The target is Required for excision 1-B domain-containing protein from Eubrachyura, or possibly one domain of it.

Target sequence: MRDQPEVRQEGQEAAALVSRFNQLQEERVLTYRRLEDGHKVYLASGPQYDFPTYRQCVHEATQAFSRVSDGVLEVEAELRKANHTALANIIEAIQECERRKLELTVHQQLARQMVEEVGSGELEQSKVRELRGQLGKVVEDINDLLTELRYEAWGDGEGA

Starting minibinder sequence: MRRSDDESDEERELRRRLGRNPWDPLEVLEFLIWRIGEAMANGDPDRARRILRIAIEVLEDFMAEQEQ

In silico complex, binder last:
Amino acid sequence: MRDQPEVRQEGQEAAALVSRFNQLQEERVLTYRRLEDGHKVYLASGPQYDFPTYRQCVHEATQAFSRVSDGVLEVEAELRKANHTALANIIEAIQECERRKLELTVHQQLARQMVEEVGSGELEQSKVRELRGQLGKVVEDINDLLTELRYEAWGDGEGA
Amino acid sequence: MRRSDDESDEERELRRRLGRNPWDPLEVLEFLIWRIGEAMANGDPDRARRILRIAIEVLEDFMAEQEQ
Repeated sequence: MRDQPEVRQEGQEAAALVSRFNQLQEERVLTYRRLEDGHKVYLASGPQYDFPTYRQCVHEATQAFSRVSDGVLEVEAELRKANHTALANIIEAIQECERRKLELTVHQQLARQMVEEVGSGELEQSKVRELRGQLGKVVEDINDLLTELRYEAWGDGEGA
Repeated sequence: MRRSDDESDEERELRRRLGRNPWDPLEVLEFLIWRIGEAMANGDPDRARRILRIAIEVLEDFMAEQEQ
């Protein structure tokens, strides 16, 4: 009798932490969309580029990503404290991929700016395409890890 | 042909900021956008191009070091 309530309580705690991670991840996705949309608007504002608006967009994204990162670190720490190490490891792997995604996103925006603002040659355009491919691969890796997280959270109630 | 004299104090400072430590990509992006916007507003697209080229080079080096 006592064991059944404790098992359900532990499963509910892990599920709540994974749900909070998923909410933080959704906020991250929305922040990327705002950053991308802001960059597209900036590039379309030429030849009198609206730099102040784009800079504000980047600043707001920086603040949002910082809040998300802090929240994810807290979720990871709470999962480890509650001995849900497999879930925490998957979230840590997601964070490593997300760091790379952000670096590639910054790289791609700079490369696109070079192409659009200065009309650079074929090497610069080829670089934009290469970065798009690398970003696509990282997004696939993140989606695979998110799927793995869902399976691990489901199986955690059966025996970890 | 080397372009050692083409690197201004700004370009050396940029390489130092971007290459010395892991950096927060968005803080770097915000700084770069400010410098690029300043160059474009002053009618100096060559400076903007040089800033972008250095930033891309540093990013590629950083990312290559992190890959297996």

Every structure and outcome here is a computer prediction, and none has been tested in the lab.

The first mutant is P25V+I33V+W34Y, all in the binder's second helix. The old residues have no contacts to speak of, since the model cannot reliably dock the starting design. Predicted affinity rises, and this becomes the template, the design that later swaps build on. V25 rests against the target's L102, E103 and V106, V33 against Y42, F51 and Y54, and Y34 against F51. Removing a proline may steady the helix, but the three swaps share the credit.

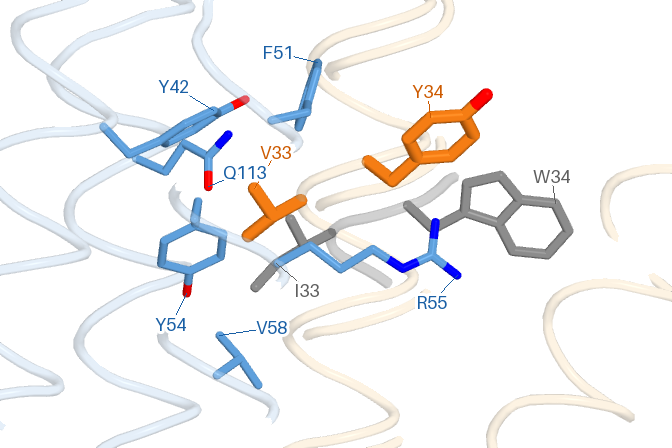
I33V and W34Y near the target's Y42, F51 and Y54, with old side chains in gray, new ones in orange and target residues in blue. The close-ups each come from a single predicted structure, whose polar contacts are dashed; the text follows the consensus of the predictions, so the two can differ.

L59F changes a leucine in the third helix that lies against the target's V106 and H107. The swap is predicted to be tolerated, with no real gain, so the template keeps leucine. Phenylalanine holds those contacts and also reaches the target's L110. There seems to be room for a larger hydrophobic group, but no reward for it.

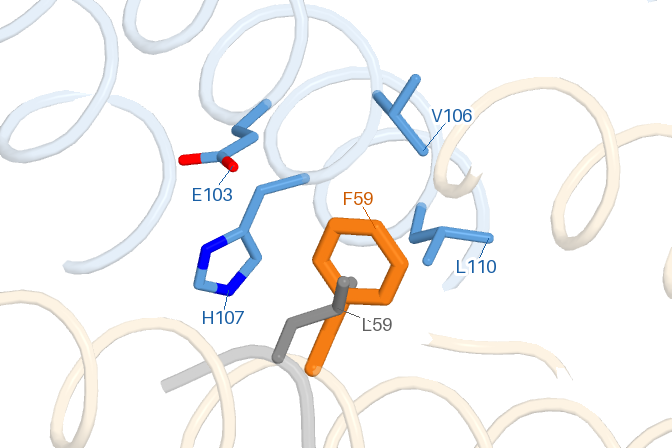
L59F beside the target's V106, H107 and L110.

A55Y, in the same helix, replaces an alanine that only grazes the target's L110. By the model, this mutant is less likely to bind, and it no longer has a reliable placement. A tyrosine ring may simply not fit where a methyl group did.

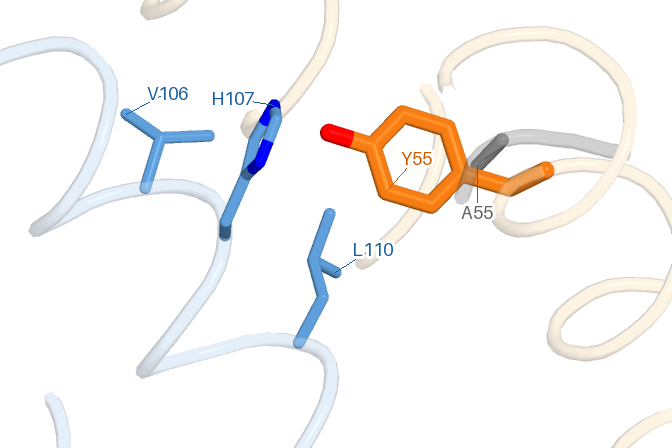
A55Y with the target's V106, H107 and L110.

A55P puts proline in place of that same alanine at the edge of the target's L110. Predicted affinity falls. The docking is again uncertain, perhaps because proline lacks the backbone NH that a helix uses for hydrogen bonding. Together, the two swaps suggest that this position needs something both small and comfortable in a helix.

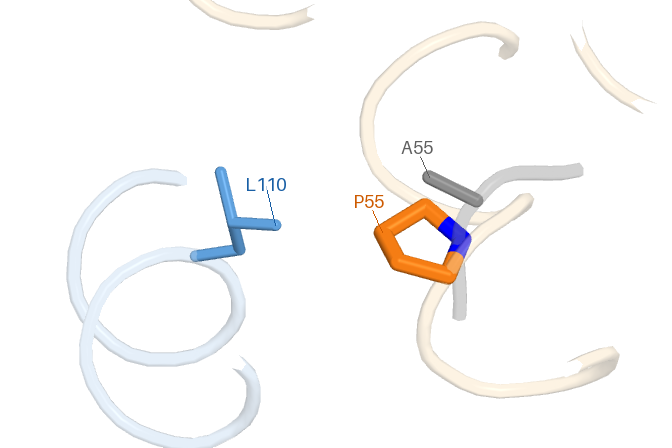
A55P next to the target's L110.

G37V adds a side chain to the second helix, where glycine brushes the target's Y42 and F51. The result is a predicted loss, with no dependable binding arrangement. Glycine may let the helix approach these rings more closely than a branched side chain allows.

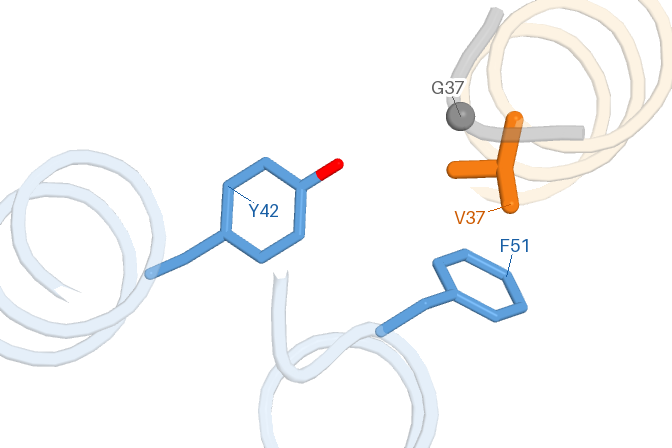
G37V near the target's Y42 and F51.

V25E puts a charge where the template's valine meets the target's L102, E103 and V106. This is predicted to be damaging, and the model cannot settle on a position for the binder. A carboxylate would probably be ill at ease among hydrophobic side chains and next to another glutamate.

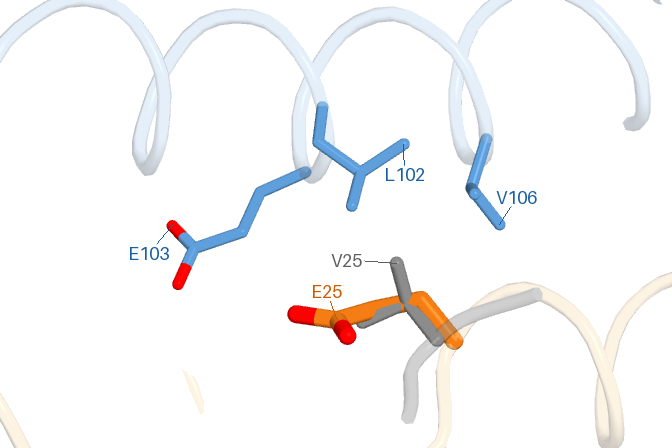
V25E among the target's L102, E103 and V106.

R53N shortens a third-helix arginine that makes only glancing contact with the target's M114. Predicted affinity is essentially unchanged, and the template stays. Asparagine touches M114 just as lightly, while the binder's P22 loses its contact with the target's R99. The arginine's charge appears to contribute little.

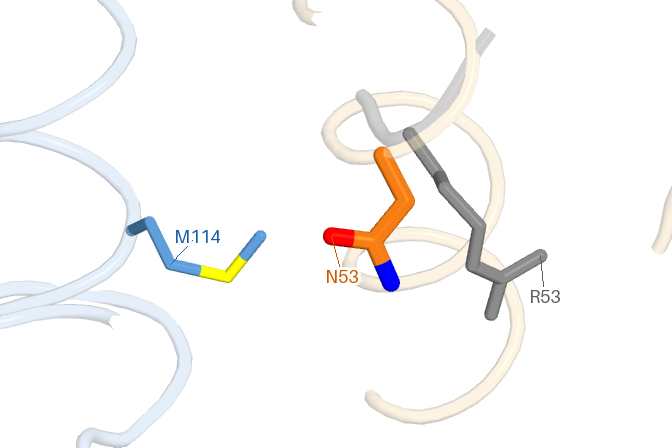
R53N beside the target's M114.

V25F+L26D+G37F alters the second helix at both ends. V25 sits against the target's L102, E103 and V106, L26 nestles among L35, T62, F65 and L102, and G37 skims Y42 and F51. Predicted affinity falls sharply, and no trustworthy docking remains. Aspartate would bring charge into a largely hydrophobic pocket, and either phenylalanine could crowd the interface, as valine may have done at position 37. Their effects cannot be separated here.

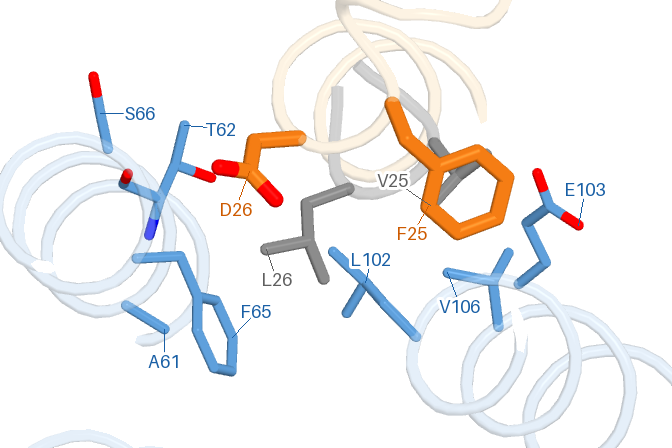
L26D and V25F with the target's T62, F65, L102, E103 and V106.

Q66E changes a glutamine at the far end of the third helix, in faint contact with the target's R99 and E103. The swap is predicted to be advantageous and joins the template. E66 forms a salt bridge with R99, which apparently outweighs having the like-charged E103 nearby. Elsewhere, the binder's E30 now meets the target's F51, and its I36 meets Q113.

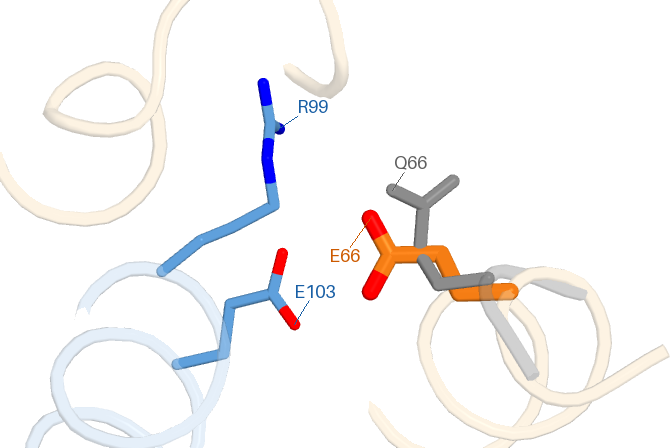
Q66E with the target's R99 and E103.

R49H+M63A changes two third-helix residues: R49, which lies along the target's M114 and V118, and M63, which covers R100, E103 and L104. Predicted affinity is lower. Histidine keeps the arginine's contacts, but alanine hardly reaches even E103. The binder's W23 also leaves the target's T62, F65 and S66 for E98 and R99. Losing the methionine's coverage is a plausible cause, though neither swap is tried alone.

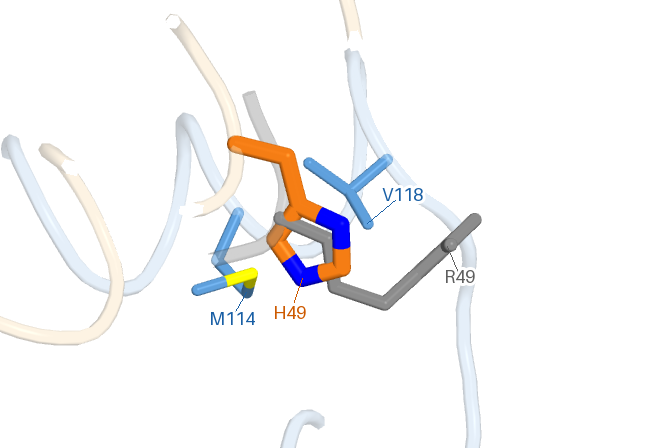
R49H against the target's M114 and V118.

L29N replaces a second-helix leucine that leans on the target's V106 and L110. The model finds this mutant less likely to bind. Asparagine still touches V106 and forms hydrogen bonds to the target's Y54 and Q109, but it lets go of L110. Those bonds probably do not repay the cost of taking a polar group out of water and giving up hydrophobic contact.

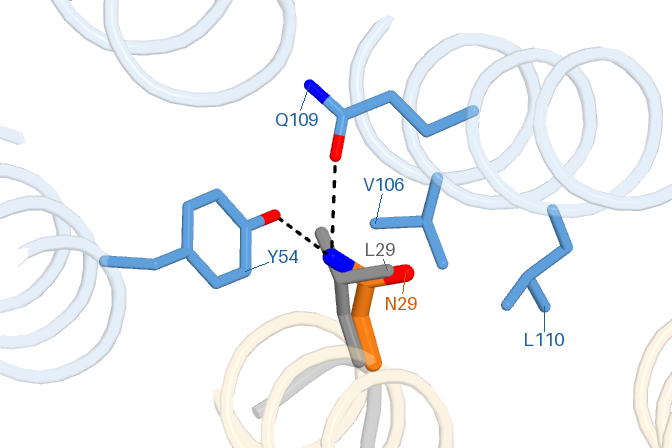
L29N among the target's Y54, V106, Q109 and L110.

I36Q swaps a second-helix isoleucine that rests on the target's Q113. It brings a large predicted gain and is carried forward. Glutamine lies against the target's F51 and forms a hydrogen bond to E117. The binder's L26 also picks up the target's V58, A61 and V106, although L29 loses L110, E30 loses F51 and V33 loses Y42. A flexible polar side chain may suit this partly polar spot and let the whole helix seat better.

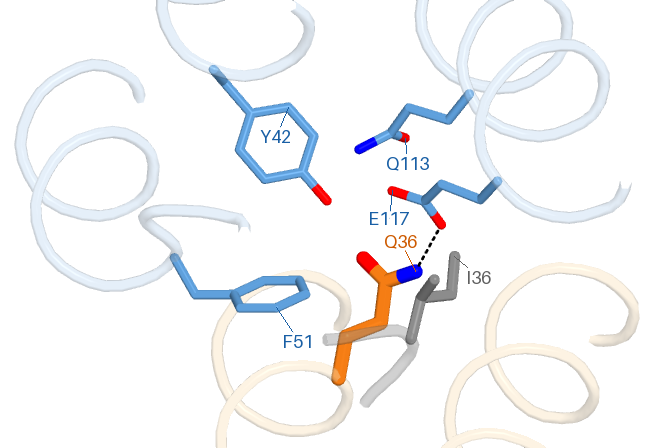
I36Q with the target's Y42, F51, Q113 and E117.

E27K reverses the charge of a second-helix residue that just reaches the target's T62. The outcome is a predicted loss. Yet lysine makes fuller contact with T62, the binder's Q36 gains a hydrogen bond to the target's Q113, and its F62 meets the target's E103. The contacts do not explain this result.

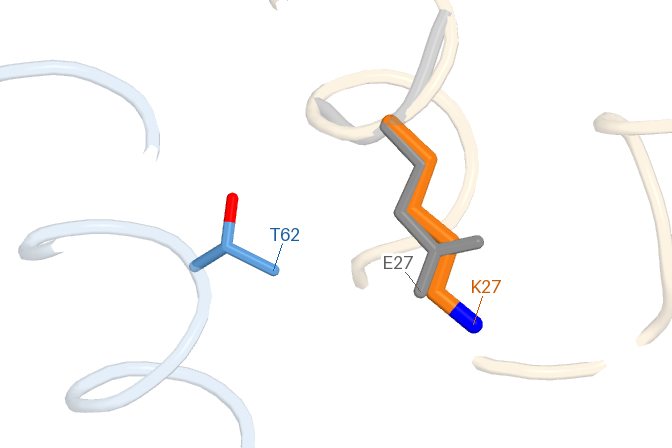
E27K next to the target's T62.

P22K+L29Y+E60Q spans a loop and two helices. P22 lightly touches the target's S69, R99 and L102, and L29 sits against Y54, V58 and V106. E60 forms a hydrogen bond with the target's H107 and a salt bridge with K127. This mutant is much less likely to bind, by the model. Y29 adds contacts, including hydrogen bonds to the target's Q109 and Q113, but K22 puts positive charge beside R99, and Q60 keeps neither the hydrogen bond nor the salt bridge. The binder's W23 again leaves the target's T62, F65 and S66. Any of these changes could contribute.

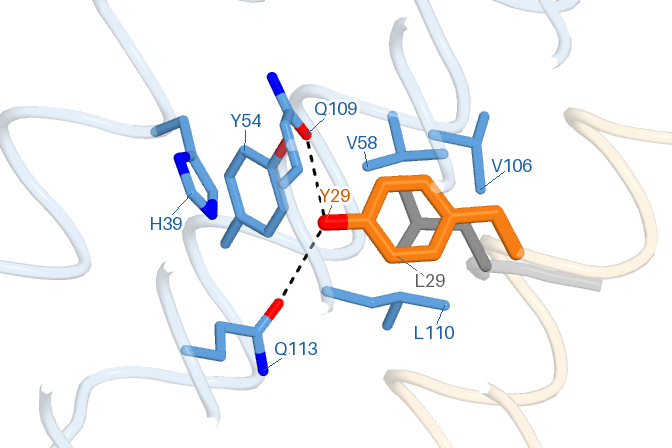
L29Y surrounded by target residues including Y54, V58, V106, Q109 and Q113.

L14M+L59V pairs a first-helix leucine that has no consistent target contact with the leucine lying on the target's V106 and H107. Predicted affinity is higher, and both swaps enter the template. V59 touches the target's H107 and L110, M14 makes no lasting contact, and the binder's L32 loses the target's L110. Valine may fit more neatly, but methionine could also be acting through the binder's own fold.

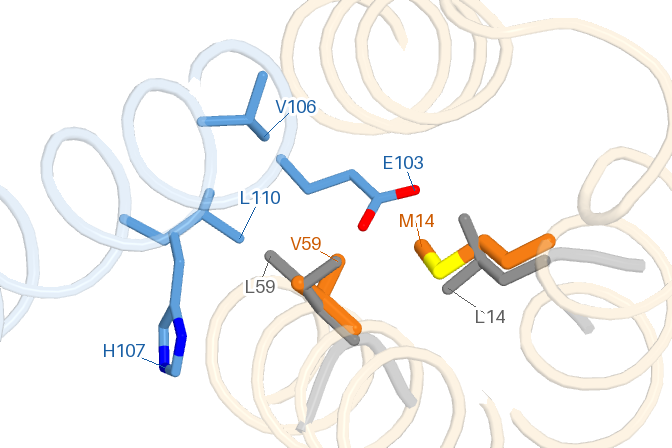
L59V and L14M, with the target's E103, V106, H107 and L110.

E10A+I56Y changes a first-helix glutamate with no regular target partner and a third-helix isoleucine that contacts the target's L110 and M114. The pair is predicted to be tolerated but no better, so neither is kept. A10 stays clear of the target, while Y56 extends to its H107 and A111. The binder's Q36 gains a hydrogen bond to the target's E117, a bond not steady in this template. However, the binder's R49 loses its salt bridge to E117, and its E60 loses the hydrogen bond to H107. The gains and losses seem to cancel.

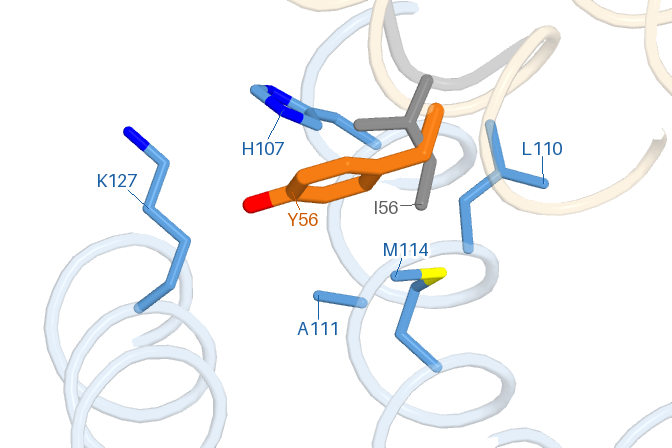
I56Y with the target's H107, L110, A111, M114 and K127.

L52R+E60K introduces positive charges into the third helix. L52 lies against the target's L110, Q113 and M114, and E60 is hydrogen-bonded to its H107. Predicted affinity drops steeply. R52 still meets L110 and M114, but K60 leaves H107 and only grazes E103. The binder shifts, pulling its L26 off the target's V58 and T62. Charge on a hydrophobic patch and a reversed charge near the target's K127 are both plausible causes.

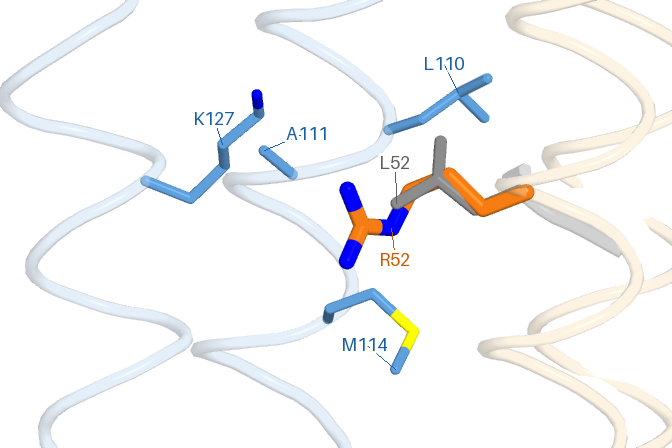
L52R near the target's L110, A111, M114 and K127, with the old binder overlaid on the new pose.

I56Y now appears alone, replacing the isoleucine on the target's L110 and M114. Predicted affinity holds about level, and the template is unchanged. Tyrosine again adds the target's H107 and A111, while the binder again loses the R49 salt bridge and the E60 hydrogen bond. This suggests that E10A did little in the earlier pair, and that extra bulk here only trades one interaction for another.

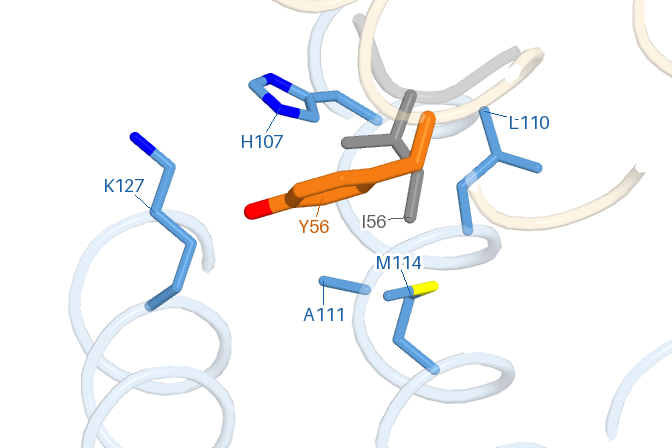
I56Y alone, beside the target's H107, L110, A111, M114 and K127.

The best design overall carries L14M+P25V+I33V+W34Y+I36Q+L59V+Q66E. By the model, it is far more likely to bind than the starting design, and its interface is predicted with confidence.

Final sequence: MRRSDDESDEEREMRRRLGRNPWDVLEVLEFLVYRQGEAMANGDPDRARRILRIAIEVVEDFMAEEEQ

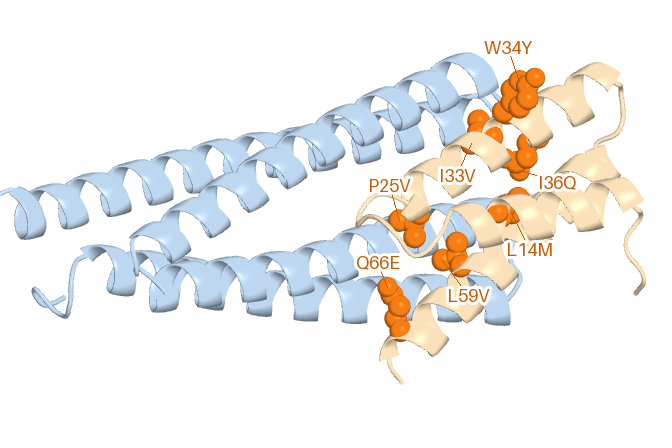
The final complex, with the target in pale blue, the binder in pale orange and the side chains that differ from the start as orange spheres.

The predictions favor a binder that lays two helices on this helical target, with hydrophobic side chains at the center. The binder's V25, L26 and L29 cover the target's V58, F65, L102 and V106, with W23 alongside at T62, F65 and S66. The binder's V33 meets the target's F51 and Y54, and Y34 lies against R55. On the third helix, L52, I56, V59 and M63 follow the target's surface from M114 and L110 to H107 and L104. Larger rings are tolerated at binder positions 56 and 59 but bring no predicted gain.

Around that center, the predictions favor polar residues matched to their neighbors. Glutamine at binder position 36 and glutamate at 66, facing the target's R99, are the single swaps that raise predicted affinity. The binder's E30, E67 and R49 form salt bridges with the target's R55, R100 and E117, respectively. Its E60 bonds to the target's H107 and looks worth keeping, although it is only ever replaced alongside other swaps.

The changes to avoid, by these predictions, are charged or polar groups at binder positions 25 and 29, and probably 26 and 52, along with lysine at 27, added bulk at G37 or A55, and proline at 55. Extra contacts alone are a poor guide, since several mutants gain them with no rise in predicted affinity.